# Fitting a minibinder to a flax lipid-transfer protein

The surface this binder covered was a mostly helical patch on a non-specific lipid-transfer protein from flax (Linum), lined with leucines and prolines alongside a tyrosine and several polar residues. The 93-residue minibinder lay against it with its second and fourth helices. Every structure and outcome here is a model's prediction, not a laboratory measurement.

Target: MNAIATVFMVALIAMGSSSTTTLVNAQLAAVTCPGALLQLLPCLPFLTKQVASPPAQCCSNVKLLNDEANTAAIRQQLCKCFKPAAITYKVDPAVAKALPGLCRVNVPVPIDPKIDCNTIS

Starting binder: DKILTKEQKEEFIKKLDEIEEEADKKGIKEKIKFAVKNLKKQIRETDIKEKEIDALNKNLRAIKKVLKQNPVDEDELIKRFADTYLFLAKQAQ

Each step below mutated the best design so far, called the parent, and was ranked against it.

## The two helices over the leucine and proline patch

Step 1 combined asparagine 38 to tyrosine on helix 2 with phenylalanine 81 to glutamine on helix 4. The asparagine had rested on target Pro42, the phenylalanine on target Leu38. Per the model, binding moved downward, and the parent stayed. The tyrosine kept Pro42, reached target Gln57 and hydrogen-bonded to target Asn61, while the glutamine still met Leu38. A polar amide against a leucine may have cost more than the tyrosine gained, though neither mutation was tested alone.

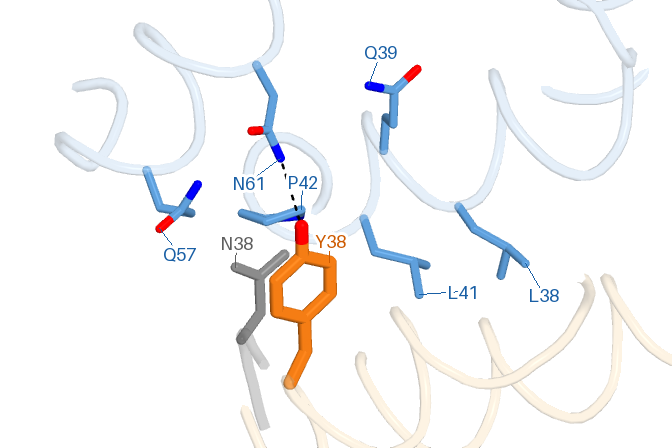
Asparagine 38 to tyrosine, with the old side chain gray, the new one orange, and target residues including Pro42, Gln57 and Asn61 blue. These views use one predicted model apiece and draw its polar contacts as dashes; only those that persist from model to model count as bonds in the text.

Step 2 changed lysine 31 to leucine on helix 2, where the lysine had leaned on target Thr32. The takeaway was that predicted binding improved, and this variant became the parent. The leucine settled against target Pro34 and Leu38, nonpolar partners that probably suited it better than a charged side chain.

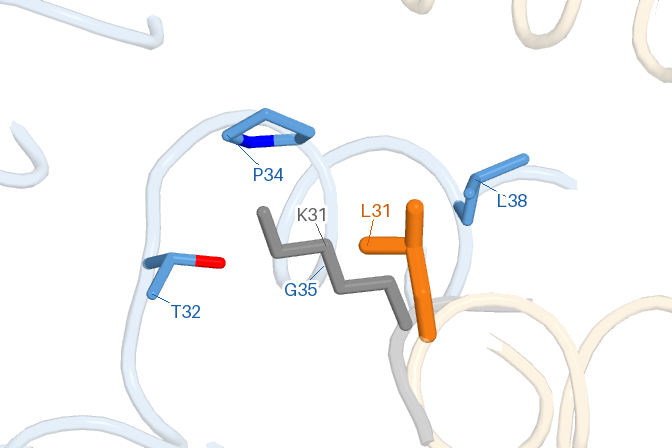
Lysine 31 to leucine, beside target Thr32, Pro34, Gly35 and Leu38.

Step 3 changed isoleucine 78 to leucine on helix 4. The isoleucine had touched target Pro34, Leu37, Leu38 and Tyr89. The modelled interface was plausibly far less stable, and the mutation was dropped. Leucine held only the two target leucines, and contacts slipped elsewhere on both helices. The two side chains are isomers, so shape likely mattered: isoleucine branches next to the backbone, leucine one carbon farther out.

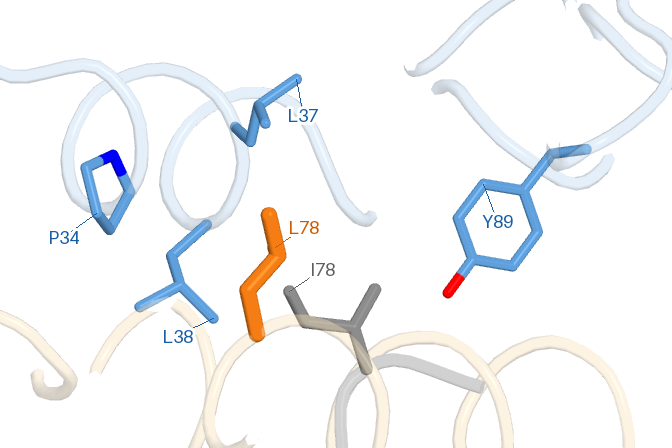
Isoleucine 78 to leucine, among target Pro34, Leu37, Leu38 and Tyr89.

## The rim and the binder's tail

Step 4 changed lysine 37 to glutamate, at a helix 2 position with no stable target contact. With it included, the binder was expected to track the parent closely, and the parent was retained. The glutamate only grazed target Gln57, perhaps too peripheral a contact for the charge reversal to matter.

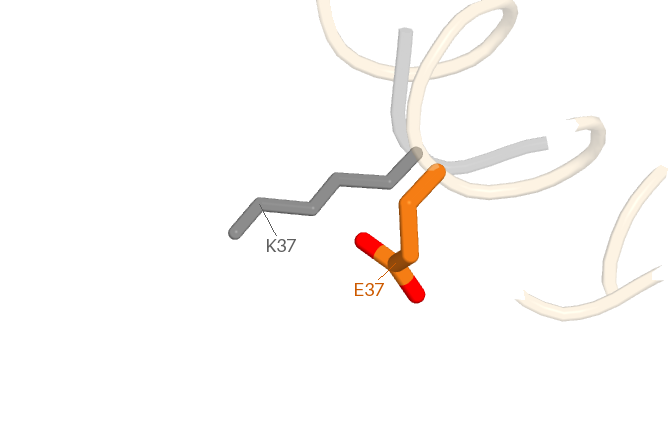
Lysine 37 to glutamate, with no target residue near enough to show.

Step 5 changed glutamine 93 to tyrosine in the binder's tail, where the glutamine had hydrogen-bonded to the backbone of target Gln50. The mutation seemed unfavorable to predicted binding and was set aside. The ring lay against target Val51, apparently a poor exchange for the lost hydrogen bond.

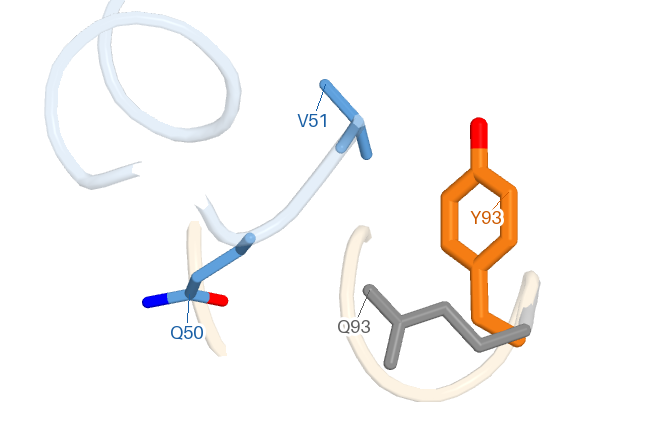
Glutamine 93 to tyrosine, near target Gln50 and Val51.

## Around the target's Pro34, Leu38 and Tyr89

Step 6 changed isoleucine 32 to tyrosine on helix 2. In the parent, the isoleucine just brushed target Leu38. Computed binding moved sharply downward, so the isoleucine stayed. The tyrosine pressed on that leucine, but binder Phe34 lost target Leu64, and binder Asn38 lost target Pro42 and Gln57. The bulky ring may have levered the helix away from its other partners.

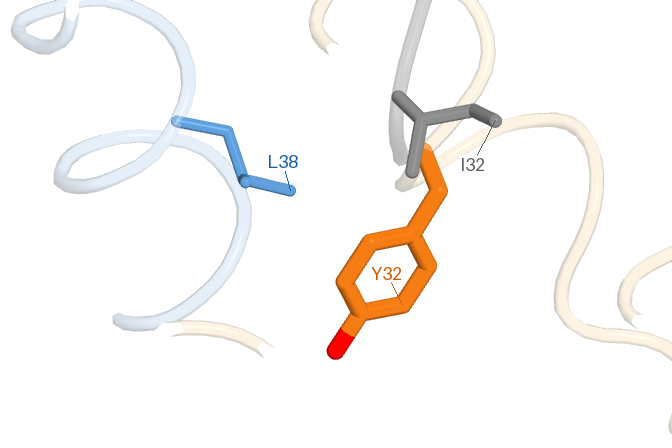
Isoleucine 32 to tyrosine, next to target Leu38.

Step 7 changed leucine 31 to valine, replacing the side chain that spanned target Pro34 and Leu38. Here predicted binding deteriorated, and leucine was kept. Valine held only the proline, probably being too short to bridge both.

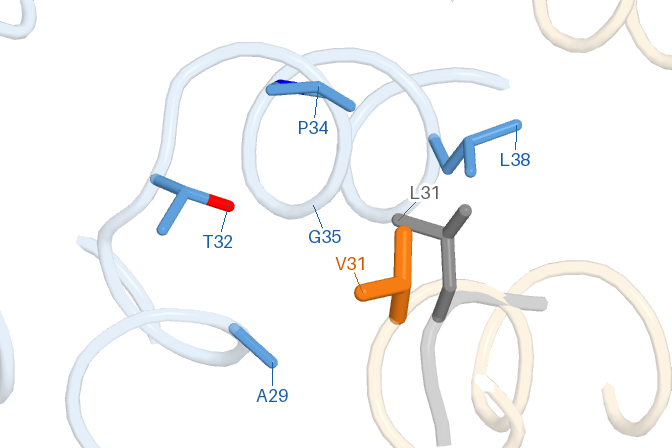
Leucine 31 to valine, with target Thr32, Pro34, Gly35 and Leu38.

Step 8 paired leucine 31 to alanine with leucine 86 to proline. The first leucine had touched target Pro34 and Leu38, and the second, on helix 4, target Leu44 and Pro45. The interface was predicted to be much less stable, and the pair was discarded. The model could not place this binder with confidence, leaving no contacts to interpret. Alanine removes nonpolar surface and proline disrupts helices, so either could have contributed.

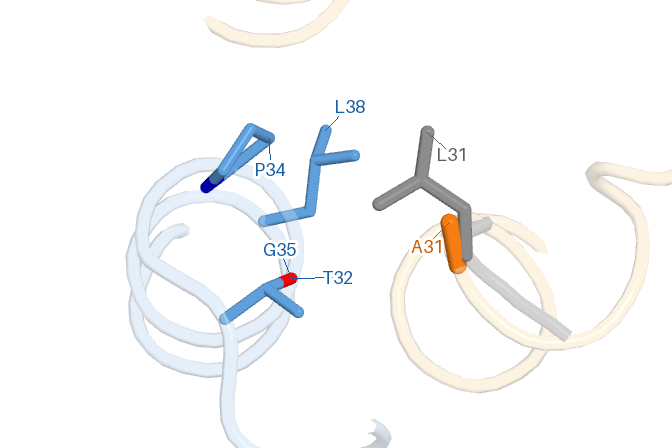
Leucine 31 to alanine, with the variant overlaid on the parent's pose near target Pro34 and Leu38.

Step 9 changed lysine 79 to methionine on helix 4, where the lysine had skimmed target Tyr89. Carrying it, the binder was expected to underperform the parent, which remained in place. Methionine made fuller contact with the tyrosine, so the contacts did not explain the decline.

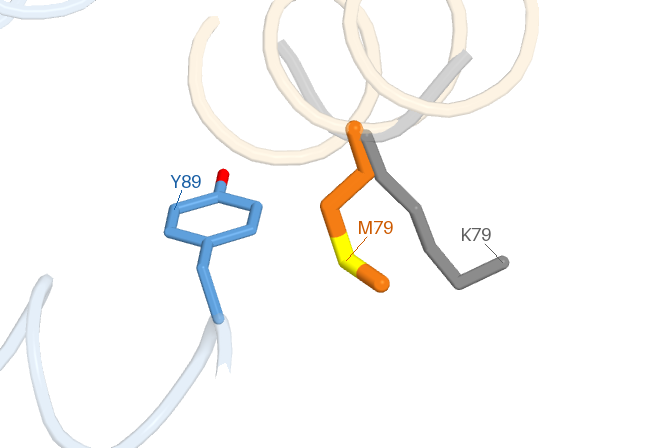
Lysine 79 to methionine, beside target Tyr89.

Step 10 changed leucine 31 to methionine, again at the contact with target Pro34 and Leu38. This seemed inconsequential for modelled binding, and leucine stayed. Methionine reached both partners, suggesting that another flexible nonpolar chain of similar bulk could do the same job.

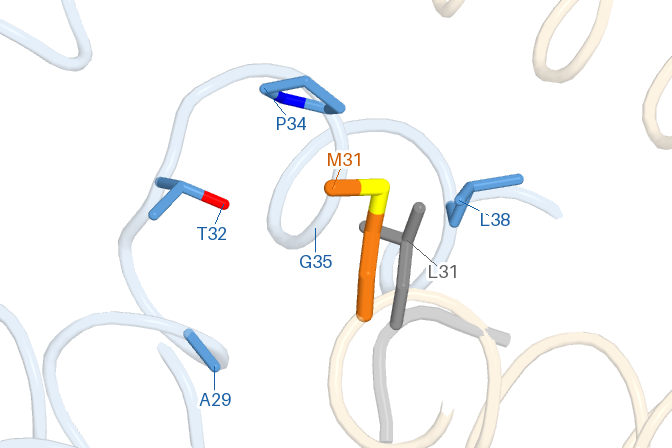
Leucine 31 to methionine, near target Ala29, Pro34 and Leu38.

Step 11 combined lysine 41 to tyrosine on helix 2 with isoleucine 78 to valine. The lysine had lightly touched target Gln57, while the isoleucine sat among target Pro34, Leu37, Leu38 and Tyr89. By the model's account, binding moved upward, and both mutations entered the parent. The new tyrosine found no lasting partner, and valine kept all of isoleucine's except Tyr89. Valine shares isoleucine's early branch, which may have preserved the fit, but the contacts did not reveal the source of the gain.

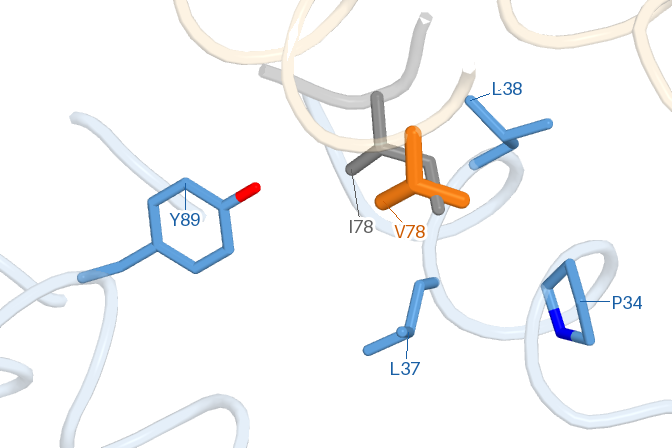
Isoleucine 78 to valine, among target Pro34, Leu37, Leu38 and Tyr89.

Step 12 joined leucine 31 to valine with valine 72 to phenylalanine. The leucine had bridged target Pro34 and Leu38, whereas binder Val72 sat in a loop without a regular partner. The upshot was that predicted binding deteriorated greatly, and neither mutation was kept. Binder Val31 met target Ala29 instead, and Phe72 still made no steady contact. Losing the bridge probably hurt, as in step 7, though the loop mutation may have added to it.

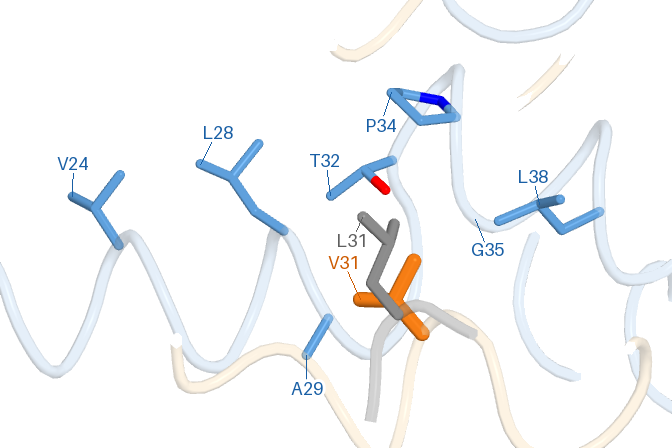
Leucine 31 to valine, with target Ala29, Pro34 and Leu38 among its neighbors.

Step 13 paired leucine 31 to phenylalanine with lysine 37 to arginine. Only the leucine had consistently engaged the target, at Pro34 and Leu38. The computed interface was plausibly far less stable, and the parent stood. The ring touched both of those residues plus target Gly35, while the arginine found no steady partner. A rigid ring may have crowded the site, although its effect was not isolated.

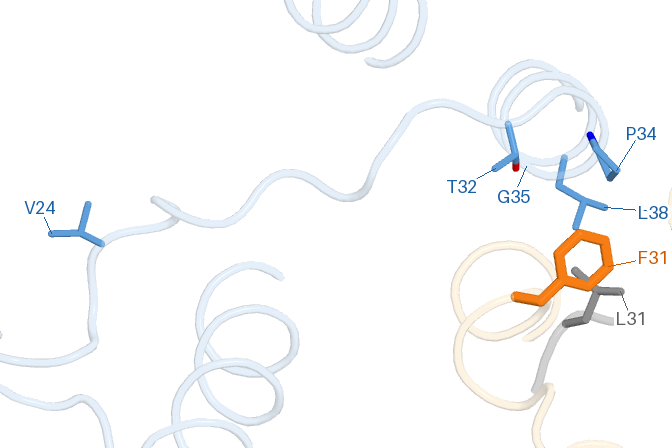
Leucine 31 to phenylalanine, beside target Pro34, Gly35 and Leu38.

## Along helix 4 and across to helix 2

Step 14 changed tyrosine 85 to valine on helix 4, where the ring had covered target Leu41, Pro42 and Pro45. With this mutation, the binder was predicted to outbind the parent by a wide margin, and it became the new parent. Valine kept Leu41 and Pro45, while binder Phe34 gained target Asn61 and binder Lys37 gained target Gln57. The smaller side chain may have let helix 2 settle closer.

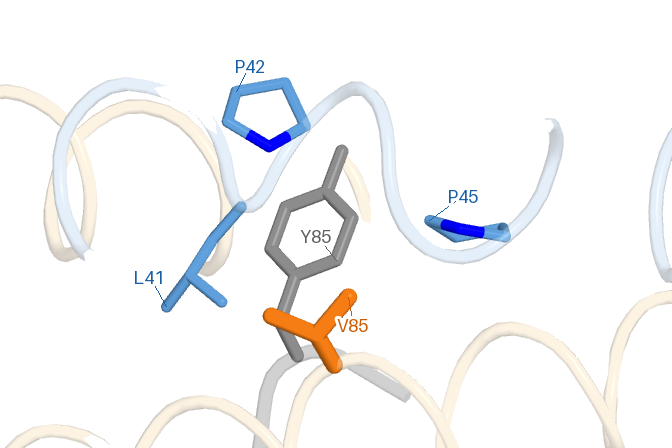
Tyrosine 85 to valine, facing target Leu41, Pro42 and Pro45.

Step 15 combined leucine 31 to lysine with phenylalanine 81 to leucine. The original leucine had met target Pro34 and Leu38, and the phenylalanine target Leu38 and Leu41. The pair appeared strongly unfavorable to predicted binding and was dropped. Both replacements made only glancing contacts, and binder Ala35 shifted from target Leu38 to Leu41. Together they probably left target Leu38 poorly covered.

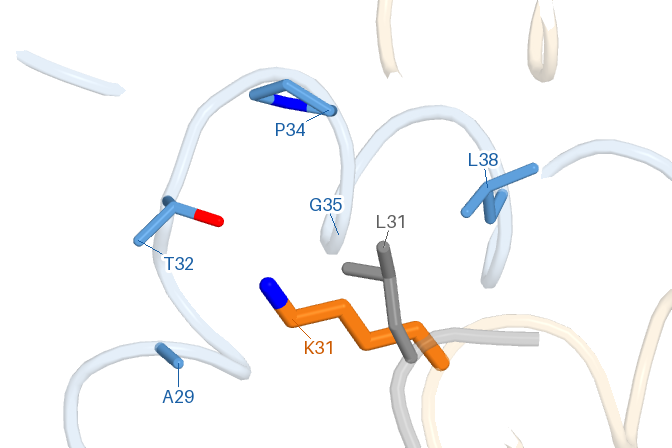
Leucine 31 to lysine, near target Thr32, Pro34 and Leu38.

Step 16 changed valine 78 to arginine, where the valine had nestled against target Pro34, Leu37 and Leu38. Per the model, binding fell steeply, so valine stayed. Arginine kept the leucines and hydrogen-bonded to target Tyr89, but lost the proline, as leucine had in step 3. The bond likely could not pay for putting a long, charged chain in a nonpolar site.

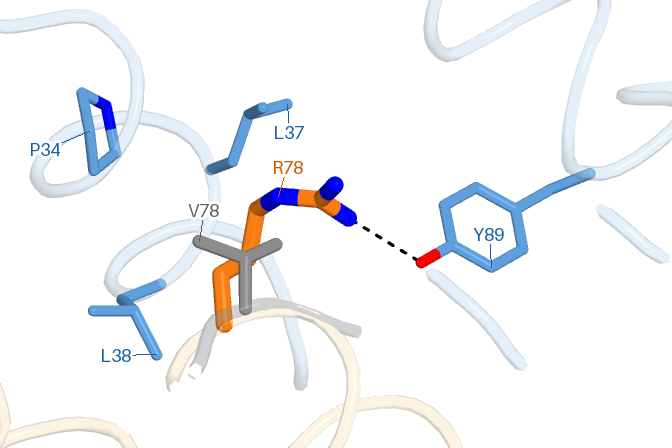
Valine 78 to arginine, among target Pro34, Leu37, Leu38 and Tyr89.

Step 17 changed valine 78 to isoleucine, returning the starting residue to its place against target Pro34, Leu37 and Leu38. The takeaway was that predicted binding held steady, and the parent kept valine. Isoleucine retained those partners and regained target Tyr89. Either early-branching side chain apparently fitted, a reason not to credit valine alone for step 11.

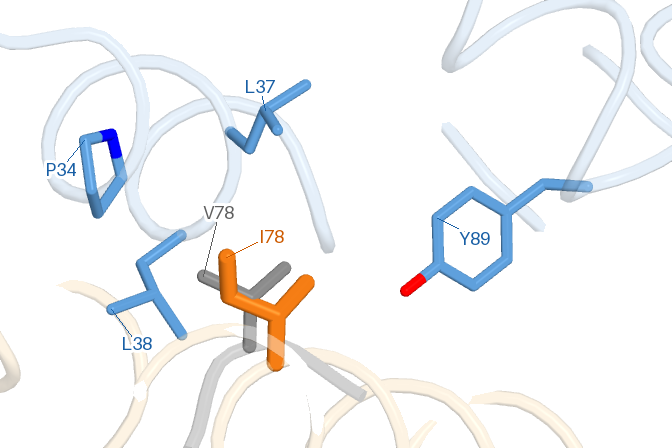
Valine 78 to isoleucine, with target Pro34, Leu37, Leu38 and Tyr89.

Step 18 paired leucine 31 to tyrosine with glutamine 93 to asparagine. The leucine had touched target Pro34 and Leu38, and the glutamine had hydrogen-bonded to the backbone of target Gln50. The modelled interface was plausibly less stable, and the pair was left behind. Asparagine preserved the bond, while tyrosine added target Ala29 and Gly35 to leucine's partners. Crowding by a ring was again possible, but the shorter tail residue could also have contributed.

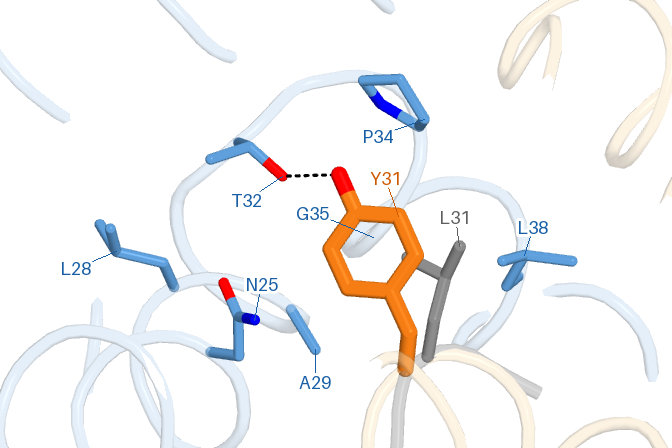
Leucine 31 to tyrosine, beside target Ala29, Pro34, Gly35 and Leu38.

Step 19 combined alanine 82 to arginine with leucine 86 to arginine, at helix 4 positions that had rested on target Tyr89 and Leu44, respectively. With both included, the binder was expected to fall far short of the parent, and neither was adopted. Binder Arg82 spread over target Leu41, Leu44 and Tyr89, while binder Arg86 kept Leu44 and hydrogen-bonded to the backbone of Tyr89. Binder Phe81 lost target Leu41. Two neighboring positive charges on such a greasy surface were probably costly.

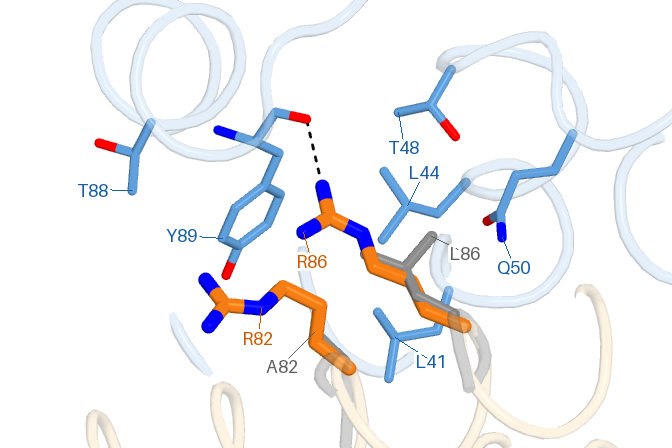
Alanine 82 to arginine and leucine 86 to arginine, near target Leu41, Leu44 and Tyr89.

## The whole interface

The best design overall came from step 14 and was predicted to bind far better than the start. It carried lysine 31 to leucine, lysine 41 to tyrosine, isoleucine 78 to valine and tyrosine 85 to valine, and its interface was modelled with confidence.

Final binder: DKILTKEQKEEFIKKLDEIEEEADKKGIKELIKFAVKNLKYQIRETDIKEKEIDALNKNLRAIKKVLKQNPVDEDELVKRFADTVLFLAKQAQ

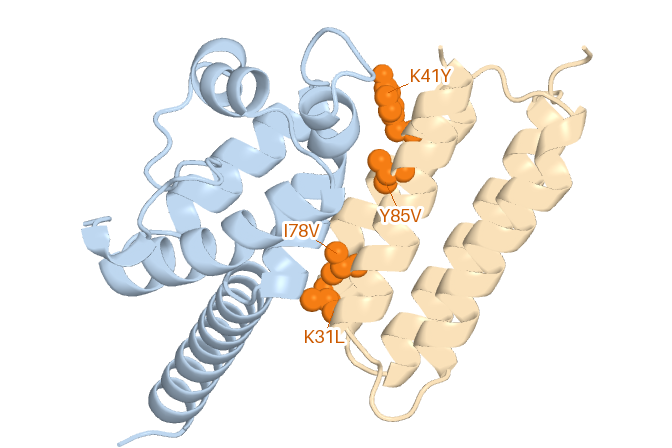
The final complex, with the target pale blue, the binder pale orange and the side chains that differ from the start as orange spheres.

The predictions favor well-fitted nonpolar side chains around target Pro34 and Leu38. On the binder, that means leucine or methionine at 31 and valine or isoleucine at 78, supported by Ala35 and Phe81. They also favor compact valine over tyrosine at binder position 85, facing target Leu41 and Pro45. The binder's Phe34, Ala82, Leu86 and Ala89 extend the nonpolar face, and an amide at 93 supplies a hydrogen bond to the backbone of target Gln50.

The predictions argue against charged side chains in the nonpolar patch and, on the binder, against valine at 31, leucine at 78, methionine at 79 and tyrosine at 32 or 93. Aromatic rings at 31, replacements for Phe81 and proline at 86 look risky too, though they appeared only in paired mutations. On this surface, the model favors a side chain of suitable size and shape over one that simply touches more.